Side-chain changes in a minibinder against a Halomonas pili assembly chaperone domain

The binder covers a largely nonpolar patch of strands, bordered by proline-rich loops and a short helical stretch, on the pili assembly chaperone N-terminal domain-containing protein from Halomonas. It has 70 residues and meets this surface through its first two helices and the loop between them. All structures and effects on binding here are a prediction model's presumably sensible guesses, and none is measured.

Target sequence: MTFHWVKTAFLALGLSVLVTGQSQAAVTISGSRVIYPAEQQHVGIELSNSSGTPVLVQSWLDSGDATLQPGEEALPFVITPPVARVEAHAGQTLRLAYIGHNLPQDRESLFWLNVLEIPPKATSSEDLNTLQVALRTRIKVLFRPEGLQGSLSQAAEGLQWRWGSMTPGGQELIAENVSPYYVNLANLQVTWSGGSNSVEAAPVPPMGQQVFVVKNLQSSPSGANISGDWINDYGATTAIRYPL

Starting binder, the initial lead: DDDSEVSKELVDSLLKQAENYAKKYPEKKKELKDLFVEAFKELEKEIKDFFKSSGETSVEDFLSKLAKII

In silico complex, binder last:
């Protein structure tokens, strides 16, 4: 695991072969999201390295802008350790601790955990840029106050949809969420008698709305339905259908 | 041998994080200082062991920069 062999392998395979070796995500996060109950001092996040070589991991939160560099936001959370070595075939526990007091207590707040895998051969900014595309895992972190009304299934079932404005990018759809929970969706489609279009999913914020753009749709057809899945705390999906 | 650009960016990331946290959570400066000092000690160790590099930033240099922030 010296710089010399790593450099030689990287240089000899300036083709996609080196990228293929690095693009195999060796570090995984246990679970597809993190639930942070607001009353807890901290939560643990389990990482594991399934590869035969040690890696460094760099971990940070963002509030929705995936383009920010690590450390650019001072969110009310601290991750310990922010950089860690994970040995081959070993695990690492991250500790996420809430250090603030100003997050809303009547609704969920959403953040993203980023985990970037850095192999020993990474030596330049260009290497980091490549790693961000290939070896960065980003999962949701839901800060959940105690005593929120209703349930996540009721929140998902309660979404109300309407057509929005026509834009150059396509017809807008609007989901309204009156619940205190984020509703996380997947596999969204709008369907009518004349066809169907996939819709890029996004979370619908509590006590708010989310605008979706239906690409390549130039009308708001009558009798349409929205179908998709909602995602629970464990990453399990449940099919759901909404009238428009 | 040579410090990697990656090692420098990791150190700079810790300093930037410390600066932004100190500005936003001034009532927690002591706890944050202790936390970032420990994070840097771990990072310095990994710069030497993982990247096989001497590292330009010593614990003393980091503490000096951190003291200007906190």
């Amino acid at each position: 695991m010296t710089f010399h062999w790593v450099k030689t392998a990287f240089l000899a395979l300036g083709l996609s072969v080196l990228v293929t070796g690095q693009s195999q995500a060796a570090v995984t996060i246990s679970g597809s999201r993190v639930i942070y109950p607001a009353e807890q001092q901290h939560v643990g996040i389990e990482l594991s390295n399934s590869s035969g070589t040690p890696v460094l991991v760099q971990s940070w939160l963002d509030s929705g802008d995936a383009t920010l560099q690590p450390g650019e936001e001072a969110l009310p959370f601290v991750i310990t350790p922010p950089v860690a070595r994970v040995e081959a075939h070993a695990g690492q526990t991250l500790r996420l601790a809430y250090i603030g007091h100003n997050l809303p207590q009547d609704r969920e707040s959403l953040f993203w955990l980023n985990v970037l895998e850095i192999p020993p051969k990474a030596t330049s900014s260009e290497d980091l840029n490549t790693l961000q595309v290939a070896l960065r895992t980003r999962i949701k972190v839901l800060f959940r106050p105690e005593g929120l009304q209703g349930s996540l299934s009721q929140a998902a079932e309660g979404l109300q949809w309407r057509w929005g404005s026509m834009t150059p990018g396509g017809q807008e759809l609007i989901a309204e969420n009156v619940s205190p929970y984020y509703v996380n969706l997947a596999n969204l489609q709008v369907t009518w008698s004349g066809g169907s279009n996939s819709v890029e999913a996004a979370p619908v914020p509590p006590m708010g709305q989310q605008v979706f753009v239906v690409k390549n749709l130039q009308s708001s057809p009558s009798g349409a339905n929205i179908s998709g899945d909602w995602i629970n705390d464990y990453g399990a999906t449940t099919a759901i259908r909404y009238p428009l | 041998d040579d410090d990697s650009e990656v090692s420098k960016e990791l150190v700079d990331s810790l300093l930037k994080q410390a600066e932004n946290y100190a500005k936003k959570y001034p009532e927690k400066k002591k706890e944050l200082k202790d936390l970032f000092v420990e994070a840097f000690k771990e990072l310095e160790k990994e710069i030497k062991d993982f990247f096989k590099s001497s590292g330009e930033t010593s614990v003393e240099d980091f503490l000096s920069k951190l003291a200007k922030i906190i």

The first mutant changes D to I at position 2, in a loop without lasting target contact, and V to I at position 6, where the first helix rests on the target's A122, T123 and S124. It comes out far behind in the prediction. No reliable pose emerges, perhaps because isoleucine crowds that site, though either mutation could be responsible.

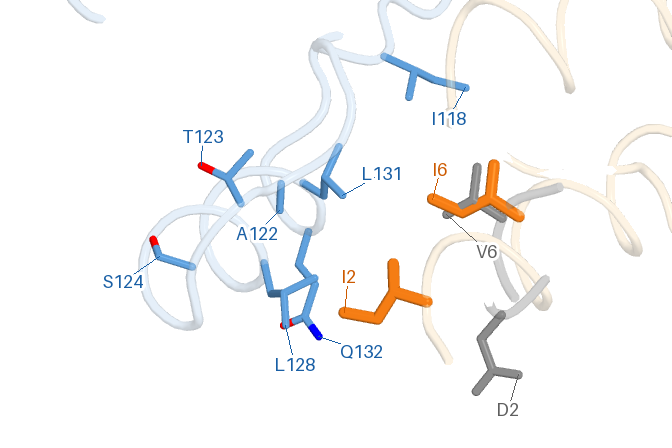
V to I at position 6 and D to I at position 2, with target A122, T123 and S124; old side chains are gray, new ones orange and target residues blue. Throughout, dashed lines are the polar contacts of just the one model drawn; the description keeps to bonds found in a majority of the models.

E to K at position 9 is paired with K to A at position 16. The glutamate hydrogen-bonds to the target's S125 and touches L128, while the original lysine grazes its G71. The mutant falls behind the current lead. Contact with L128 and G71 persists, but the bond to S125 disappears, a plausible cost, as does that from binder Y25 to target A74.

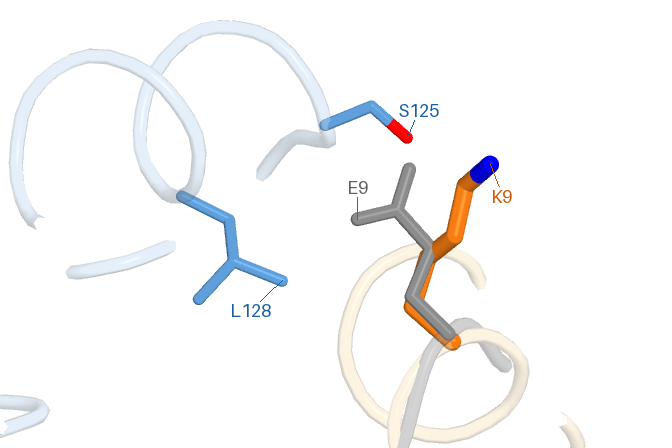
E to K at position 9, beside target S125 and L128.

N to S at position 20 shortens a first-helix residue that hydrogen-bonds to the target backbone at G71 and E72. The prediction is about level, and the current lead stays. Serine keeps the bond to G71, and new packing by binder K16 and Q17 may offset what is lost.

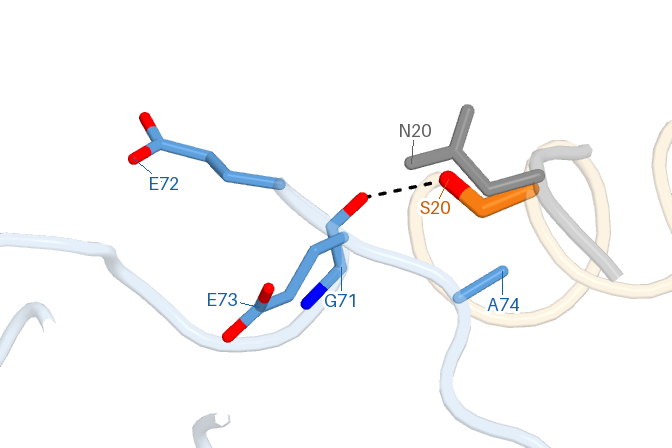
N to S at position 20, near target G71 and E72.

Y to A at position 21 comes with D to N at position 49. The tyrosine lies against the target's A74, L75, F77, V78 and I99, bonding to the backbone there, while the second-helix aspartate just reaches its R85. This pair lands far behind. The binder has no dependable placement, possibly because alanine leaves that hydrophobic patch uncovered.

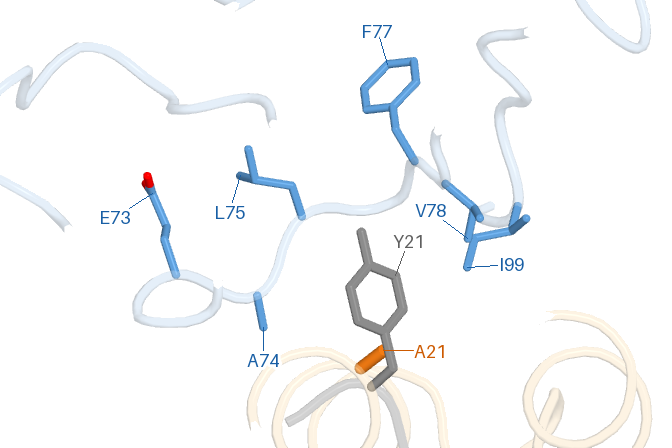
Y to A at position 21, among target L75, F77, V78 and I99.

Another mutant combines L to V at position 14, which touches the target's P82, with F to A at position 50, whose ring covers the target's P54, V55, L56, P119 and P120. The prediction puts it far behind, without a settled pose. Lost nonpolar bulk is the likely cause, although the two contributions cannot be separated.

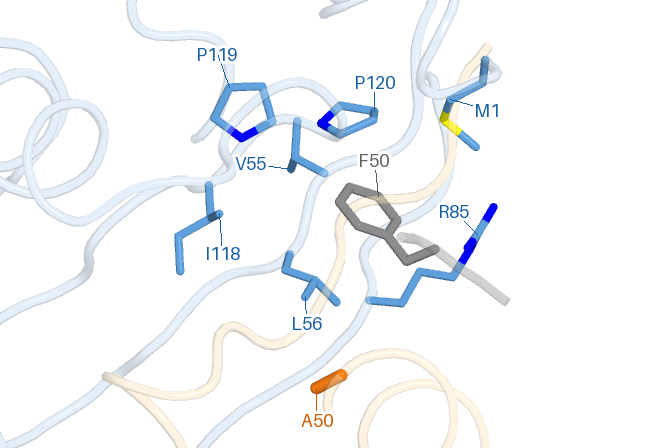
F to A at position 50, laid onto the earlier design's pose, with target V55, L56, P119 and P120.

Y to N at position 25 alters the binder's connecting loop, where tyrosine hydrogen-bonds to the target's A74 backbone and lies on A74, L75, P76 and I99. This mutation alone leaves the design far behind. No convincing complex forms, suggesting that a small amide cannot replace the ring's broad nonpolar contact.

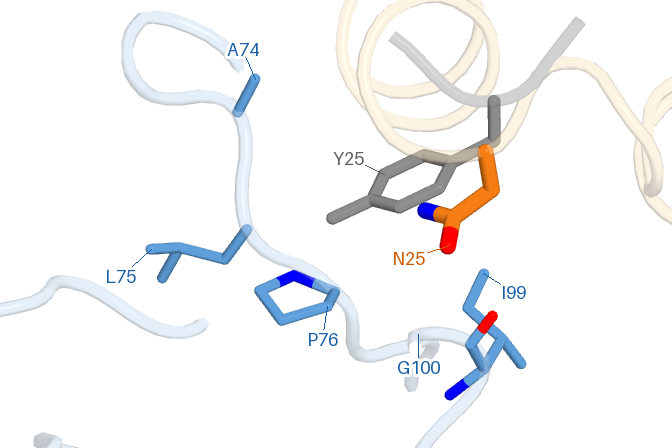
Y to N at position 25, with target A74, L75, P76 and I99.

V to H at position 6, against target residues 122 to 124, accompanies E to R at position 46, where the second-helix glutamate touches the target's L56 and forms a salt bridge with its R85. The mutant comes out far behind, its pose uncertain. Repulsion between the arginines is plausible, but histidine may also fit poorly.

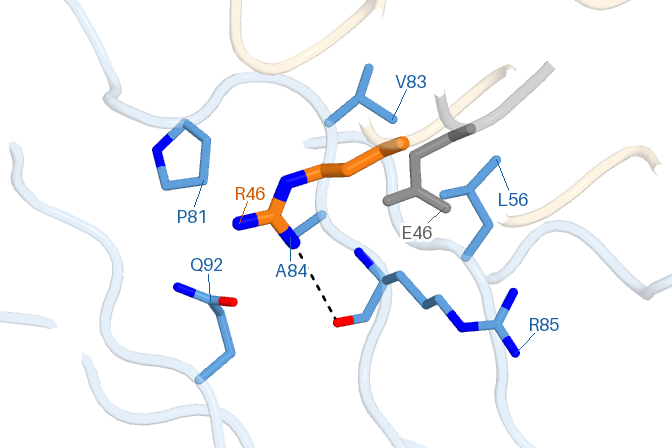
E to R at position 46, near target L56 and R85.

L to N at position 10 replaces a contact with the target's Q58 and I118, while Y to W at position 21 enlarges the ring beside its F77 and V78. Together they fall far behind in the prediction. With no trustworthy pose to inspect, both a buried polar group and an oversized ring remain possible explanations.

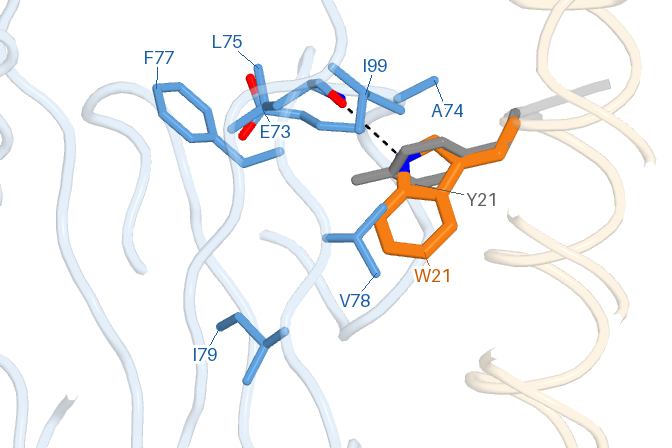
Y to W at position 21, among target L75, F77, V78 and I99.

S to G at position 4, which has no stable partner, is joined by S to D at position 13, whose serine hydrogen-bonds to the target's Q58 and P70 backbone. The result is far behind, with no clear docking. Aspartate cannot normally donate a hydrogen bond as serine does, which may matter here; glycine may also loosen the helix start.

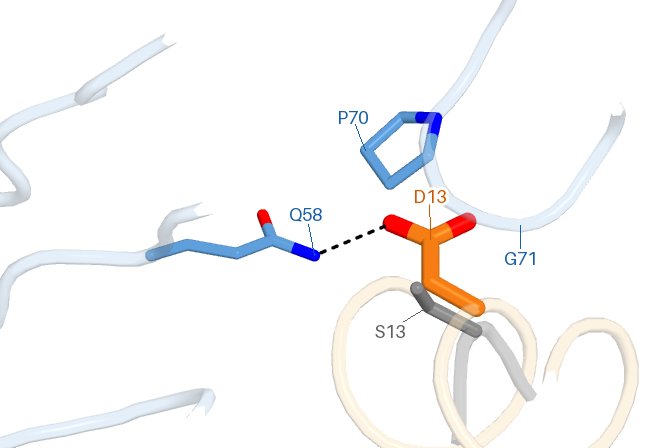
S to D at position 13, with target Q58, P70 and G71.

V to L at position 6 and F to Y at position 51 enlarge residues that touch the target's 122 to 124 loop and L56, respectively. The mutant trails far behind the current lead and cannot be placed reliably. One or both sites may lack spare room.

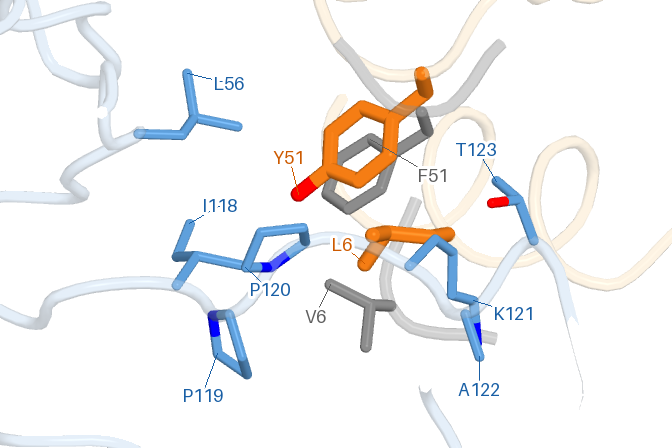
F to Y at position 51 and V to L at position 6, with target L56, I118, A122 and T123.

L to I at position 10, beside the target's Q58 and I118, is combined with F to G at position 51, beside its L56. This design comes out behind. The pose shifts, isoleucine retains only I118, glycine makes no lasting contact, and binder F50 leaves target P119. Thinner hydrophobic packing probably accounts for the setback.

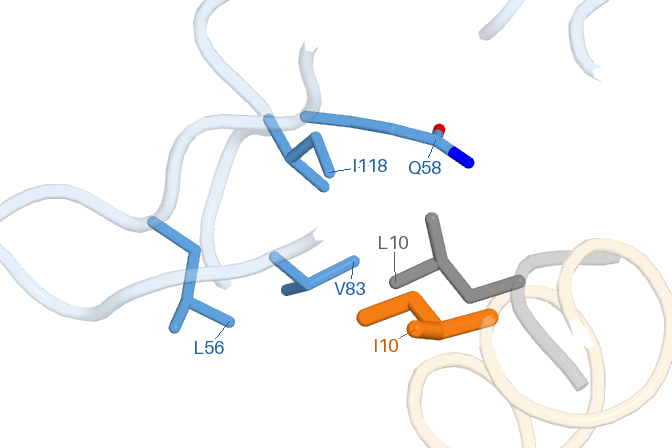
L to I at position 10, near target Q58 and I118.

N to S at position 20 returns alongside Y to L at position 21, replacing residues that bond to the target backbone at G71 and E72, and at L75 and F77. The mutant comes out ahead in the prediction and becomes the current lead. Serine holds G71, leucine only brushes the tyrosine's former patch, and binder K24 takes over from Y25 in bonding to target A74. Since serine alone made little difference, leucine probably supplies the gain, perhaps by letting the helix settle differently.

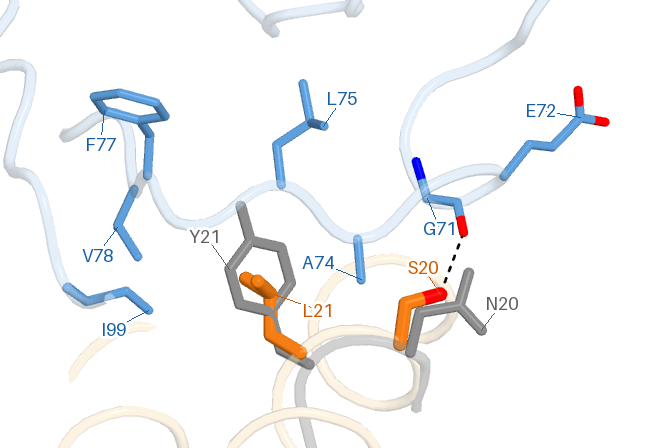
Y to L at position 21 and N to S at position 20, with target G71, A74, F77 and V78.

On this background, E to Q at position 27 and L to E at position 43 alter residues that lightly touch the target's H101 and V83, respectively. The prediction places the pair far behind. The glutamine loses contact, the new glutamate grazes target V83 and R85, and binder E46 loses its salt bridge. A charge beside nonpolar V83 may disturb the second helix's seating.

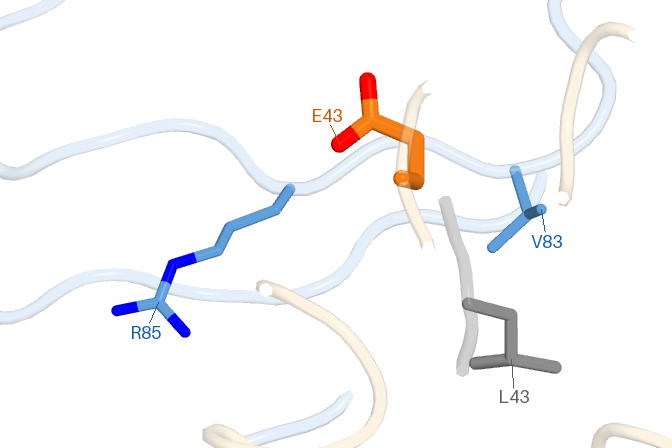
L to E at position 43, with the old binder laid onto the new pose, near target V83 and R85.

K to E at position 16 reverses a charge that, in the current lead, pairs with the target's E72 beside G71, and L to Q at position 35 changes a second-helix contact with its V78. The mutant ends up far behind. The salt bridge is gone, glutamine scarcely reaches V78, and binder L10 leaves target I118. Charge repulsion and poorer packing could both contribute.

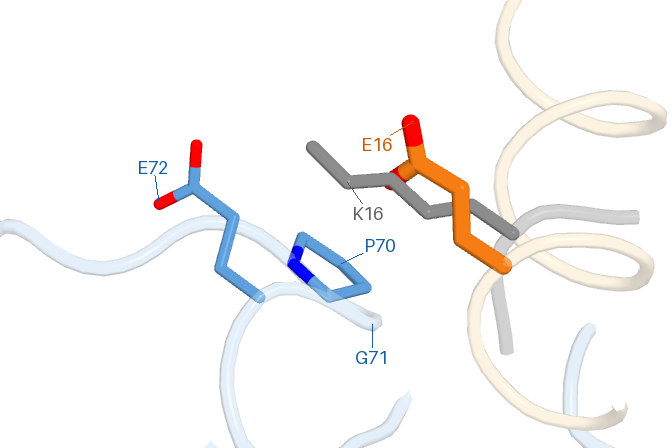
K to E at position 16, beside target P70, G71 and E72.

L to K at position 10, against the target's I118, comes with D to S at position 49, at the fringe of its R85. This mutant drops far behind and has no well-defined pose. Burying lysine's charge against a hydrophobic residue seems the likelier difficulty.

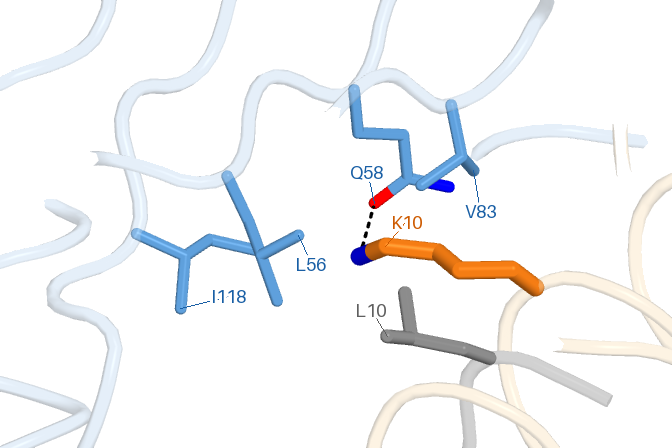
L to K at position 10, among target L56, Q58 and I118.

Q to A at position 17 trims a contact with the target's P70 and G71, while F to M at position 51 replaces the ring on its L56 and I118. The design comes out far behind. Both new side chains merely skim the target and binder K24 loses its hydrogen bond, losses that added packing elsewhere apparently cannot repay.

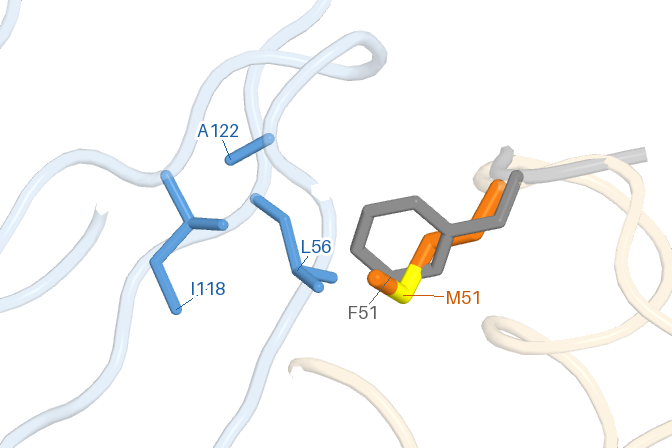
F to M at position 51, with target L56, I118 and A122.

D to M at position 3 affects a loop residue with no regular target contact, and D to E at position 49 lengthens the acid that grazes the target's R85. The prediction puts this mutant ahead, and both mutations enter the current lead. Methionine remains free, glutamate still only grazes R85, and binder S20 loses its bond to target G71, so the contacts do not explain the gain.

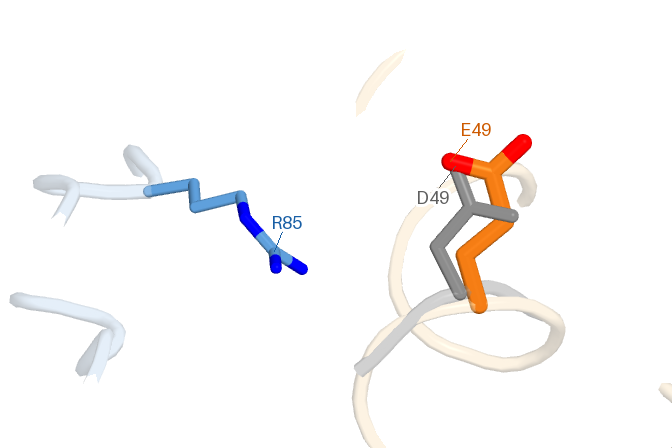
D to E at position 49, beside target R85.

L to H at position 35 exchanges a residue resting on the target's V78. It comes out ahead and is kept. Histidine preserves that contact while also touching and hydrogen-bonding to target T80, and binder S20 regains its bond to target G71. A ring with polar nitrogens seems suited to this boundary between valine and threonine.

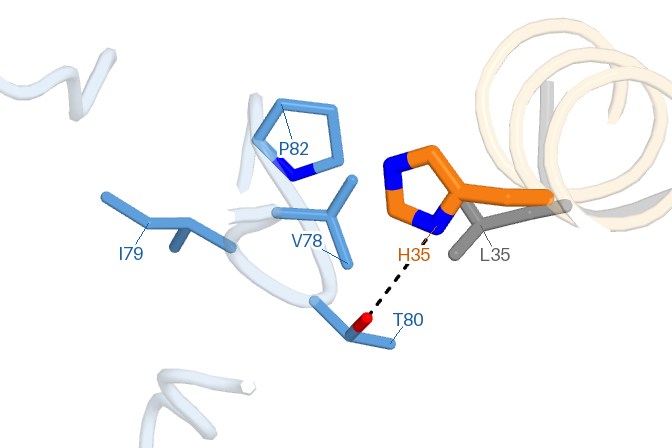
L to H at position 35, with target V78 and T80.

The best design overall carries M3, S20, L21, H35 and E49. It stands far ahead of the start in the prediction, with a confidently modelled interface.

Final binder: DDMSEVSKELVDSLLKQAESLAKKYPEKKKELKDHFVEAFKELEKEIKEFFKSSGETSVEDFLSKLAKII

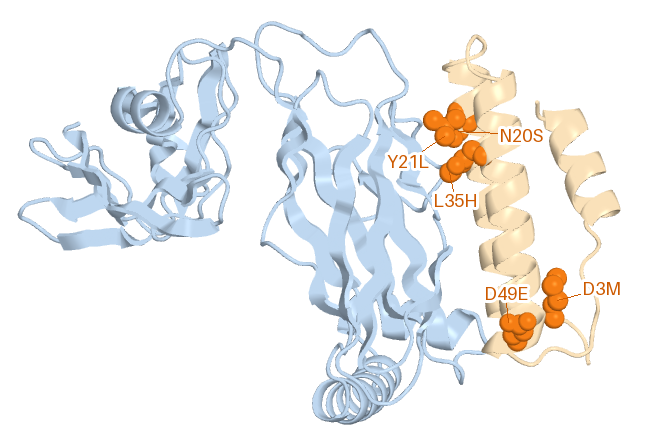
The final complex, with the target pale blue, the binder pale orange and side chains that differ from the start as orange spheres.

The predictions favor a binder that covers the target's nonpolar surface with leucine at position 10 against I118, phenylalanines at 50 and 51 around L56, and tyrosine at 25 over L75 and P76. Of these, only the tyrosine is tested alone. At binder position 21 they prefer medium-sized leucine to tyrosine, while mutants containing alanine or tryptophan fare badly. At 35 they prefer histidine, which can both pack and hydrogen-bond to the target's T80.

Around this core, the favored polar pairings are binder E9 with target S125, binder S13 with target Q58, and binder E46 with target R85; position 20 accepts serine or asparagine. Judging from paired mutations, predicted binding is best preserved by not enlarging the binder's V6, not shrinking its residues 14, 17, 50 or 51, keeping polar side chains out of positions 10 and 43, and leaving the charges at 9, 16 and 46 unreversed.